Target, a DUF1659 domain-containing protein from Bacillaceae: MAVMSNPYDTRLILVFYVGDDEDGNPIERSKTFSRVKPTATDEDLYQVAQALASLQTHLLVETERADRATLINIE

Starting antibody Fv, VH and VL: VH: QVQLQESGPGLVAPSQSLSITCTVSGFSLTKNGVNWVRQPPGKGLEWLGMIYKTGSTYYNSALKSRLSISKDNSKSQVFLKMNSLHTDDTARYYCARRGLSTFVYWGQGTTVTVSS VL: DIVLTQSPASLSASVGETVTITCRASGNIYNQLAWYQQKQGKSPQLLVYYASNLADGVPSRFSGSGSGTQYSLKINSLQPDDFGSYYCQHFLSHPLTFGGGTKLEIK

The predicted pose of the binder on its target:
Amino acid sequence: MAVMSNPYDTRLILVFYVGDDEDGNPIERSKTFSRVKPTATDEDLYQVAQALASLQTHLLVETERADRATLINIE
Amino acid sequence: QVQLQESGPGLVAPSQSLSITCTVSGFSLTKNGVNWVRQPPGKGLEWLGMIYKTGSTYYNSALKSRLSISKDNSKSQVFLKMNSLHTDDTARYYCARRGLSTFVYWGQGTTVTVSS
Amino acid sequence: DIVLTQSPASLSASVGETVTITCRASGNIYNQLAWYQQKQGKSPQLLVYYASNLADGVPSRFSGSGSGTQYSLKINSLQPDDFGSYYCQHFLSHPLTFGGGTKLEIK
């Protein structure tokens, strides 16, 4: 059996701190960028996230990558 | 009542490593982050870094290569480690939590002296 | 990194005087500035957040102002309890940074 991963959906997710709730916990808002090339490196995505964060005033608290792939038996 | 308390070694030799523990109460480390700040004797405040609720860490650019922040959510503890100590690292070390987008909650600090 | 430059570095004043401390940022910080008071041997205490909002329990003789790259803390009618060190700090982006501090001494 030879199983291959076939990446088909990559998203870049930026999580911003936008204030505190009544209990003093952070309130977050996310911005998702779809149709990212699956071959994009983590380093390039992180640099893009930093550049995008610099264009607005909320603190960037997470940079996330979400990948989905199908698992295919090629035999 | 949010509380933070630092515990450190007091005296450490140059070139060794520093380990400080911040024990928190009144909030969960899964819901809020912790920041580290130091103050050399007679000098100003310097932000060292922070660990967010997710475990993501951010560091002072000048100290990044020597700093490591980690936590144990179940013990309500945050850990600061600094390698390759110099006498310039002598300072009072604080842990602090954000509120109102800024540092509302501070520990009392622990003094670390780096000396032979 | 955003650099905060406080002036003056030290200041001598008498009880009853009004003083102003300034904080200049190396770039626009969009009012995301805090002021702290620190008394000898104590932890810093928040005075002002978002440039102009007084924290709970802070006397109204303290006021913060400014925008863009220029910010100020004003203390009217100084009281004996107001002497100590003052720091500005931004919270726009990582890394967070503090100003160099202003030591306010009784004359």

The site comprises strand residues Y17 to D20, G24 to P26, E28 and L59 to E62, plus loop residues D23, T57 and H58. Antibody residues are marked VH or VL and numbered sequentially along each chain; unmarked residues belong to the target. All structures and binding effects here come from assessing computer-generated interfaces, with nothing measured. Each mutant is compared with the parent, the best design so far.

Does VH S56A/Y58L/S101F help, hurt or make no difference?

Prediction: It hurts badly, leaving no reliable binding pose. In the parent, VH S56 hydrogen-bonds to E62, VH Y58 to the V61 backbone and VH S101 to Y17. Each replacement removes a hydroxyl, so lost polar contacts are a plausible cause, though no single change can be blamed.

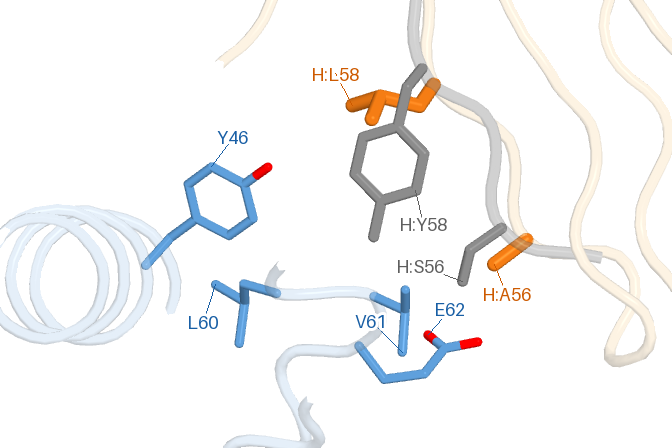
VH Y58L and S56A are overlaid on the parent's pose near Y46, L60, V61 and E62, with old side chains gray, new ones orange and target residues blue. These views use one predicted model apiece and draw its polar contacts as dashes; the discussion ignores those that don't recur across predictions.

Does the mutant with VH S56T/T102G and VL H94F bind less well than the parent?

Prediction: No, it binds better and becomes the parent. In CDR-H2, VH T56 keeps the hydrogen bond to E62 and adds packing against it. VL F94 rests on L59 as histidine did, and its nonpolar ring may suit leucine better. VH 102 makes no lasting target contact either way, while VH S101 loses its backbone bond to Y17. The replacements' separate contributions are unknown.

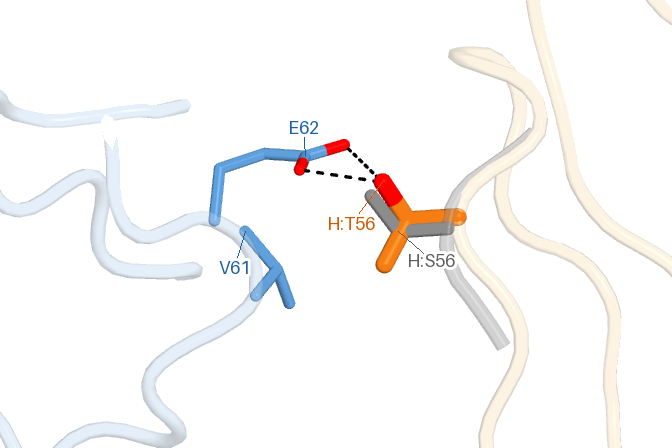
VH S56T is shown with target V61 and E62.

What happens to binding with VH N32H/S101K?

Prediction: It gets much weaker, and the complex cannot be modelled with confidence. VH N32 in CDR-H1 hydrogen-bonds to N25 and the G24 backbone, while VH S101 in CDR-H3 bonds to Y17 and, through its backbone, D20. Both new side chains are larger and may crowd these close contacts.

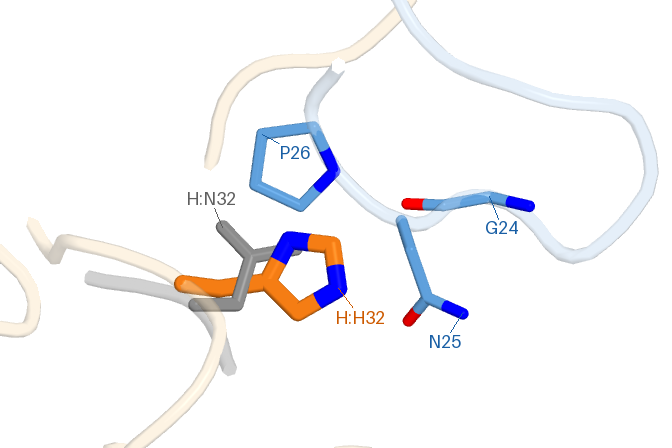
VH N32H is shown with target G24, N25 and P26.

How does VL Q32S/F94P fare against the target?

Prediction: It fares far worse, with no dependable pose. The parent's VL Q32 reaches from CDR-L1 to bond with the T57 backbone, and VL F94 in CDR-L3 covers L59. Serine may be too short for that bond, while proline removes the aromatic ring and could reshape the loop.

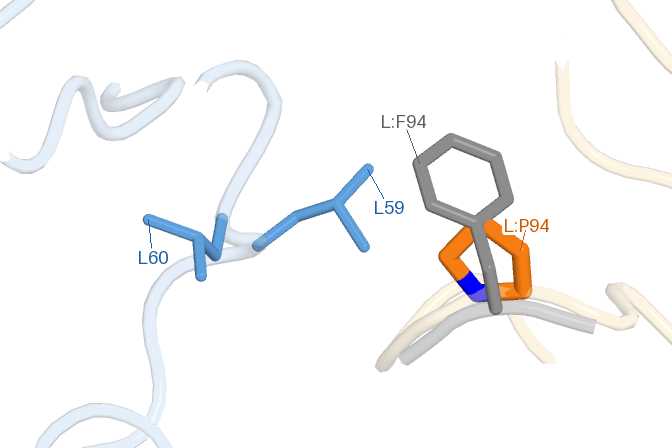
VL F94P is overlaid on the parent's pose beside target L59 and L60.

Does VH Y58R/R97K strengthen binding?

Prediction: No, binding gets much weaker and the pose becomes uncertain. VH Y58 bonds to the V61 backbone, whereas VH R97 only grazes D23 and G24. A flexible, charged arginine may be a poor substitute for a ring beside valine, but the lysine could also contribute.

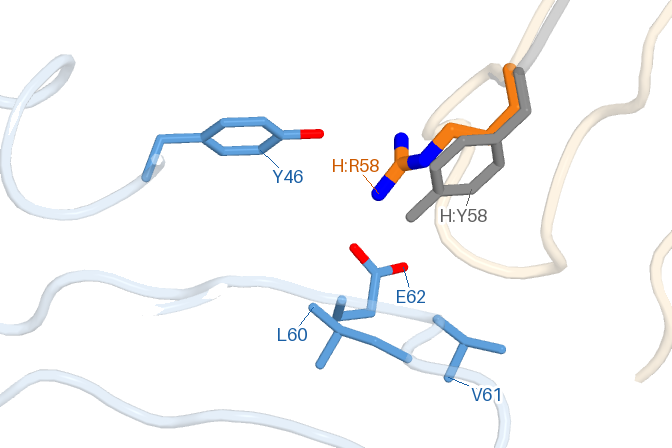
VH Y58R is overlaid on the parent's pose near target Y46, L60, V61 and E62.

Does VH Y52V tighten the antibody's hold on the target?

Prediction: No, this replacement alone weakens it greatly, and no credible pose emerges. VH Y52 in CDR-H2 lies against P26, E28, V61 and E62 and hydrogen-bonds to E28. Valine is hydrophobic, but probably too small to span that surface, and its side chain cannot form the bond.

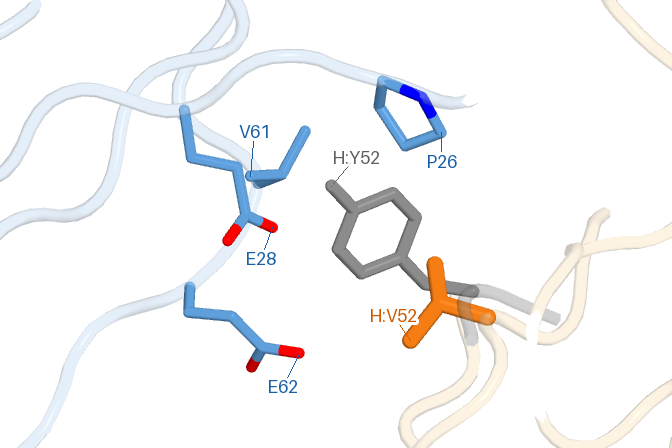
VH Y52V is overlaid on the parent's pose among target P26, E28, V61 and E62.

Is VH Y58W/S101P with VL Y30F helpful, harmful or neutral?

Prediction: It is very harmful, and the antibody has no clear placement. Tryptophan enlarges the VH 58 ring that bonds to the V61 backbone. Proline at VH 101 has neither a hydroxyl nor a backbone NH, which may disrupt the bonds to Y17 and D20. VL Y30, which lies against T57, loses only its hydroxyl. These effects cannot be separated.

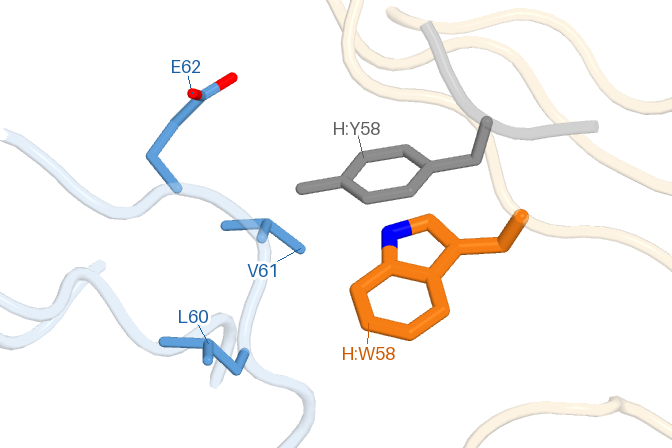
VH Y58W is shown with target L60, V61 and E62.

Does the VH K31T/T56K/R98N mutant bind less well than the parent?

Prediction: Yes, far less well, with no trustworthy pose. In the parent, VH K31 just brushes N25 and P26, VH T56 bonds to and packs against E62, and VH R98 leans on Y17. Lysine complements the charge of E62 but may overshoot a contact that fits a short hydroxyl side chain. Asparagine may also cover less of Y17.

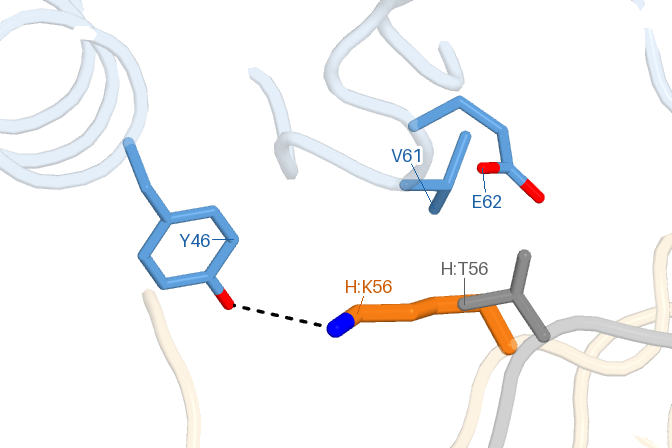
VH T56K is shown with target Y46, V61 and E62.

What does VH T56D/Y58F/S101P do to binding?

Prediction: Binding weakens sharply and the pose is left unresolved. Aspartate puts a negative charge where VH T56 bonds to acidic E62, which invites repulsion. Phenylalanine drops the VH 58 hydroxyl beside the V61 backbone, and proline again threatens the VH 101 bonds to Y17 and D20. Any of these could contribute.

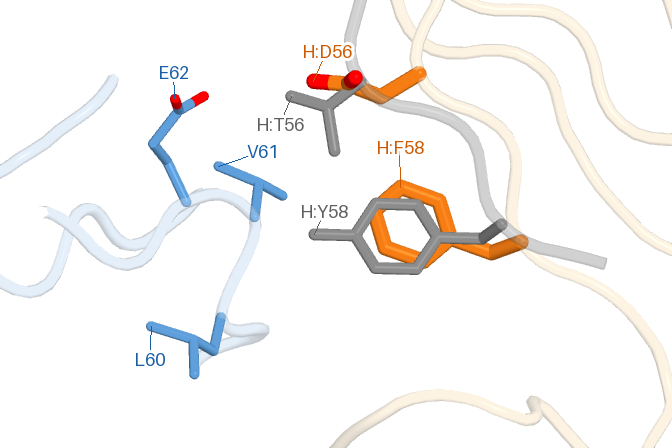
VH T56D and Y58F are shown with target L60, V61 and E62.

How does VH Y58H with VL F94V compare with the parent?

Prediction: It fares much worse and yields no convincing pose. Both replacements shrink an aromatic residue: VH Y58, which bonds to the V61 backbone, and VL F94, which sits on L59. Together they may leave this hydrophobic stretch of strand poorly covered.

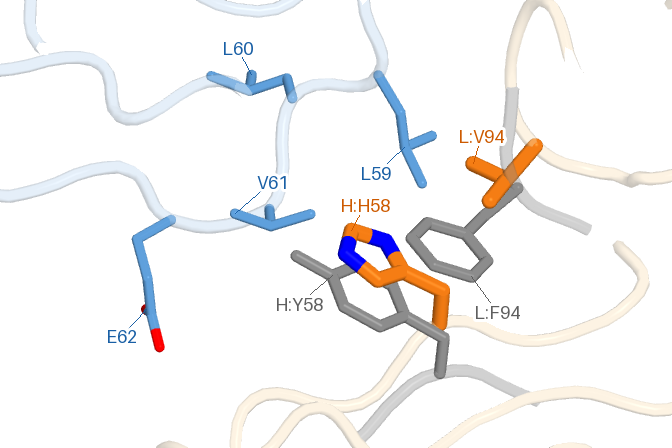
VH Y58H and VL F94V are shown with target L59, L60, V61 and E62.

Does VH Y58F with VL Q32K strengthen binding?

Prediction: Yes, and this mutant becomes the parent. VH F58 trades the backbone hydrogen bond for packing against V61, a natural partner for a nonpolar ring. VL K32 keeps the bond to the T57 backbone and also lies against that residue. Elsewhere, VH S101 gains a bond to D20, while VH Y52 and VH T56 stop packing against E62.

Neither replacement can take sole credit. Still, the VH 58 hydroxyl appears dispensable here, which shifts suspicion in the previous Y58F mutant toward VH T56D or S101P.

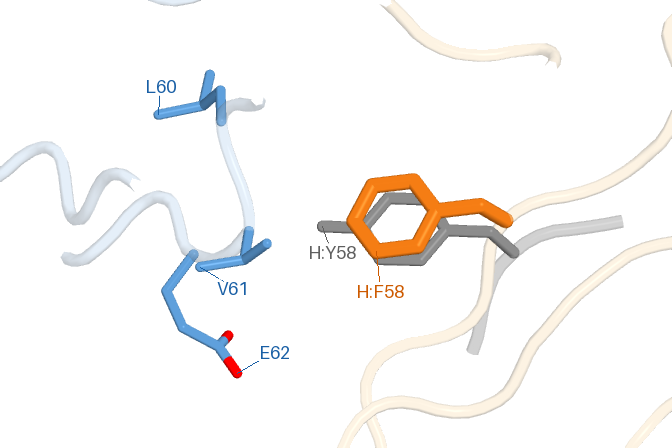
VH Y58F is shown with target L60, V61 and E62.

Does VH R98M give the antibody a firmer hold?

Prediction: Yes, binding strengthens, and the replacement is carried forward. In the parent, this CDR-H3 arginine only skims Y17 and G24. Methionine packs against Y17, probably because a flexible, uncharged chain suits the aromatic ring. VH Y52 and VH L100 also settle onto Y17, and VH N32 onto P26. The mutant gives up hydrogen bonds from VH N32 to N25 and VH S101 to Y17, along with VH K53's packing against P26, so the new packing seems to outweigh those losses.

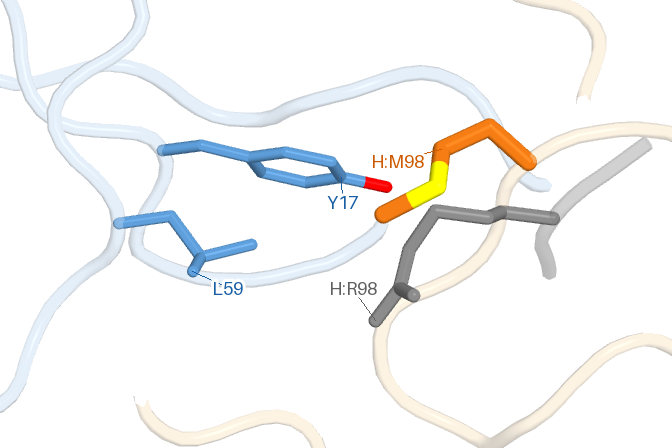
VH R98M is shown with target Y17 and L59.

Does VH Y52S help, hurt or leave binding unchanged?

Prediction: It hurts severely, and no reliable pose remains. VH Y52 now touches Y17, P26, E28 and V61 and still bonds to E28. Serine keeps a hydroxyl, but presumably holds it too far from E28 and leaves a gap where the ring sits.

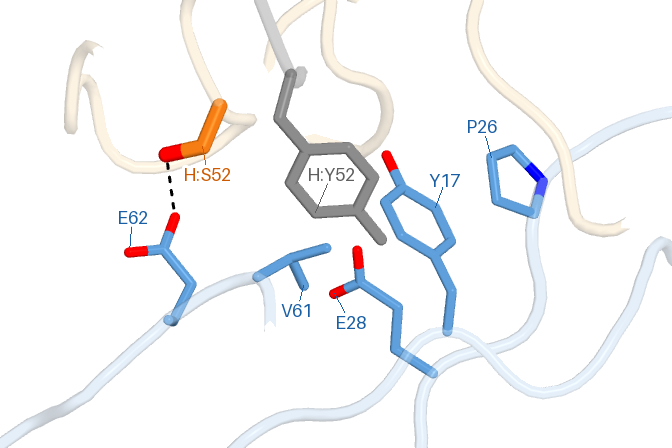
VH Y52S is shown with target Y17, P26, E28, V61 and E62.

Does the VL S93D mutant bind less well than the parent?

Prediction: No, it binds about as well, and the parent is kept. Serine and aspartate at this CDR-L3 position both make only glancing contact with L59. The side chain probably sits too far toward the edge for its charge to matter much.

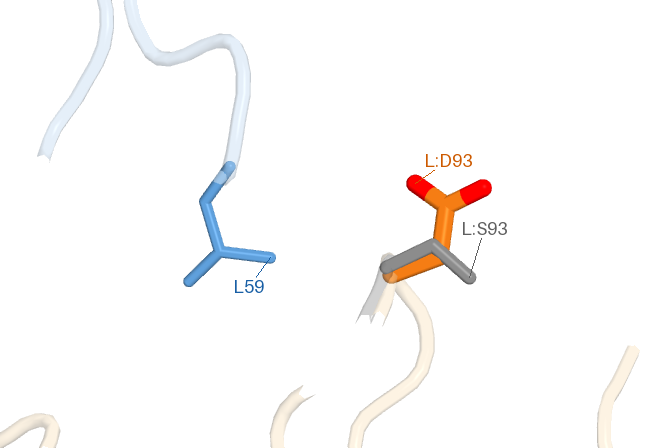
VL S93D is shown with target L59.

What happens to binding with VH Y52I/R97Y and VL S93M?

Prediction: It gets far weaker, with the antibody's placement in doubt. In the parent, VH R97 is only lightly in touch with D23 and G24, as is VL S93 with L59. Isoleucine removes the VH 52 ring and the hydroxyl facing E28. Given the valine and serine results, that is the likeliest cause, although it is not isolated here.

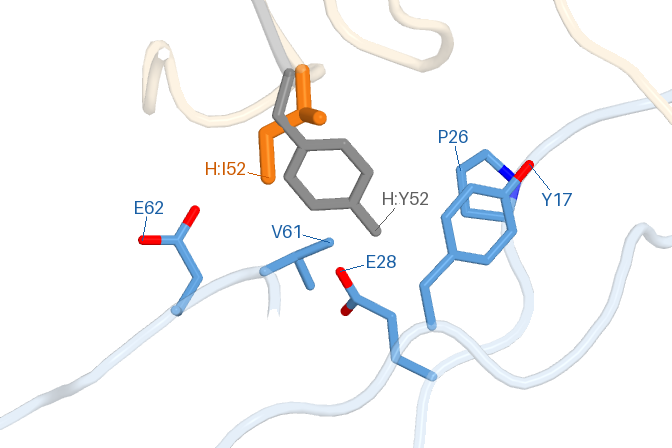
VH Y52I is overlaid on the parent's pose among target Y17, P26, E28, V61 and E62.

How does VH F58H/M98F with VL K32N fare against the target?

Prediction: It fares worse. VH H58 packs against V61 and bonds to its backbone, and VH F98 reaches L59 as well as Y17. Packing against E62 by VH Y52 and VH T56 returns, as does a VH S101 bond to D20. However, the shorter VL N32 loses the bond to T57 and scarcely reaches it, VH L100 leaves G19, and VL L96 leaves L59. These losses may outweigh the gains, but the contacts do not single out a cause.

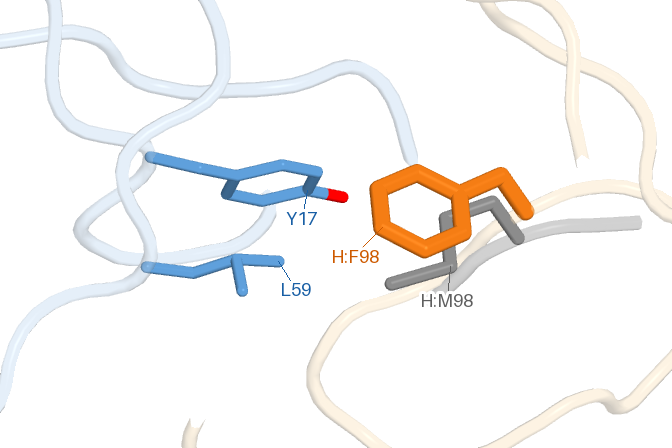
VH M98F is shown with target Y17 and L59.

Does VH Y52T strengthen binding?

Prediction: No, binding gets much weaker, again without a dependable pose. Threonine offers a hydroxyl and a methyl group, but apparently lacks the reach to bond to E28 while bridging Y17, P26 and V61. Small side chains, polar or not, seem unable to stand in for this tyrosine.

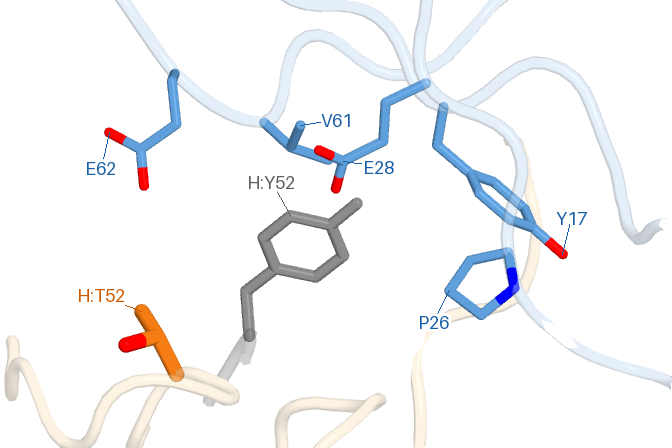
VH Y52T is shown with target Y17, P26, E28, V61 and E62.

Does VH N32H/M98R/G102S strengthen the hold on the target?

Prediction: No, it weakens greatly. VH H32 bonds to N25 but gives up asparagine's bond to the G24 backbone and its packing against P26. VH R98 only brushes Y17 and L59, and VH L100 comes away from Y17, V18 and G19. VH 102 still has no stable target contact. Undoing the favorable methionine replacement probably explains part of the loss.

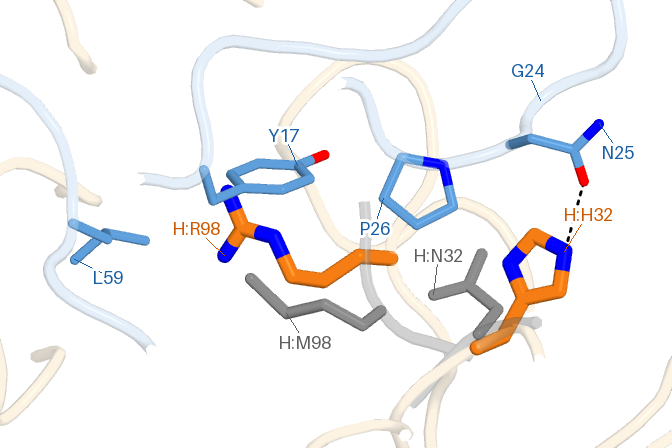
VH N32H and M98R are shown with target Y17, G24, N25, P26 and L59.

The best design carries VH S56T/Y58F/R98M/T102G and VL Q32K/H94F. It has a confidently modelled interface and is predicted to bind far better than the starting antibody.

Its sequence is: VH: QVQLQESGPGLVAPSQSLSITCTVSGFSLTKNGVNWVRQPPGKGLEWLGMIYKTGTTFYNSALKSRLSISKDNSKSQVFLKMNSLHTDDTARYYCARMGLSGFVYWGQGTTVTVSS VL: DIVLTQSPASLSASVGETVTITCRASGNIYNKLAWYQQKQGKSPQLLVYYASNLADGVPSRFSGSGSGTQYSLKINSLQPDDFGSYYCQHFLSFPLTFGGGTKLEIK

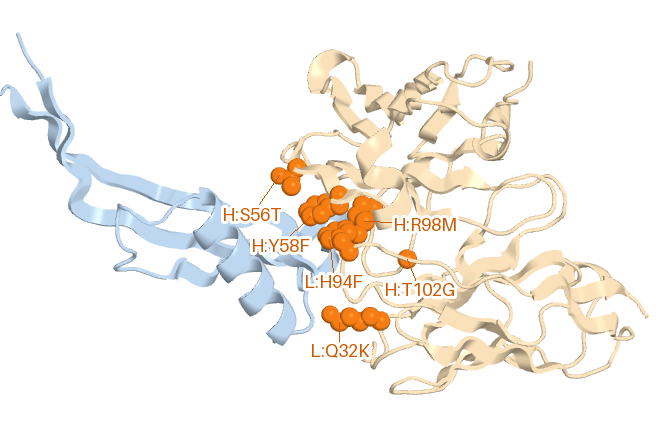
The whole final complex is shown with the target pale blue, the antibody pale orange and side chains that differ from the start as orange spheres.

What does this target want from a binder?

The predictions favor nonpolar cover over Y17, L59 and V61, surrounded by well-placed hydrogen bonds. The clearest evidence supports tyrosine at VH 52, spanning Y17, P26 and V61 while bonding to E28, and methionine over arginine at VH 98, against Y17. Phenylalanines at VH 58 and VL 94 cover V61 and L59, threonine at VH 56 bonds to E62, and lysine at VL 32 reaches the T57 backbone, though each of these arrives in a combined mutant.

The best model also relies on retained residues. VH N32 and VH S101 bond to G24 and D20, VH K53 forms a salt bridge with E28, and VH T54 bonds to E62. VH L100 lies along Y17 to G19, while VL Y30, VL L92 and VL L96 cover T57 and L59.

Above all, the predictions argue against smaller side chains at VH 52. More tentatively, since the evidence comes from combinations, they disfavor a charge at VH 56, histidine at VH 32, proline or bulky residues at VH 101, and shorter side chains at VL 32 or VL 94.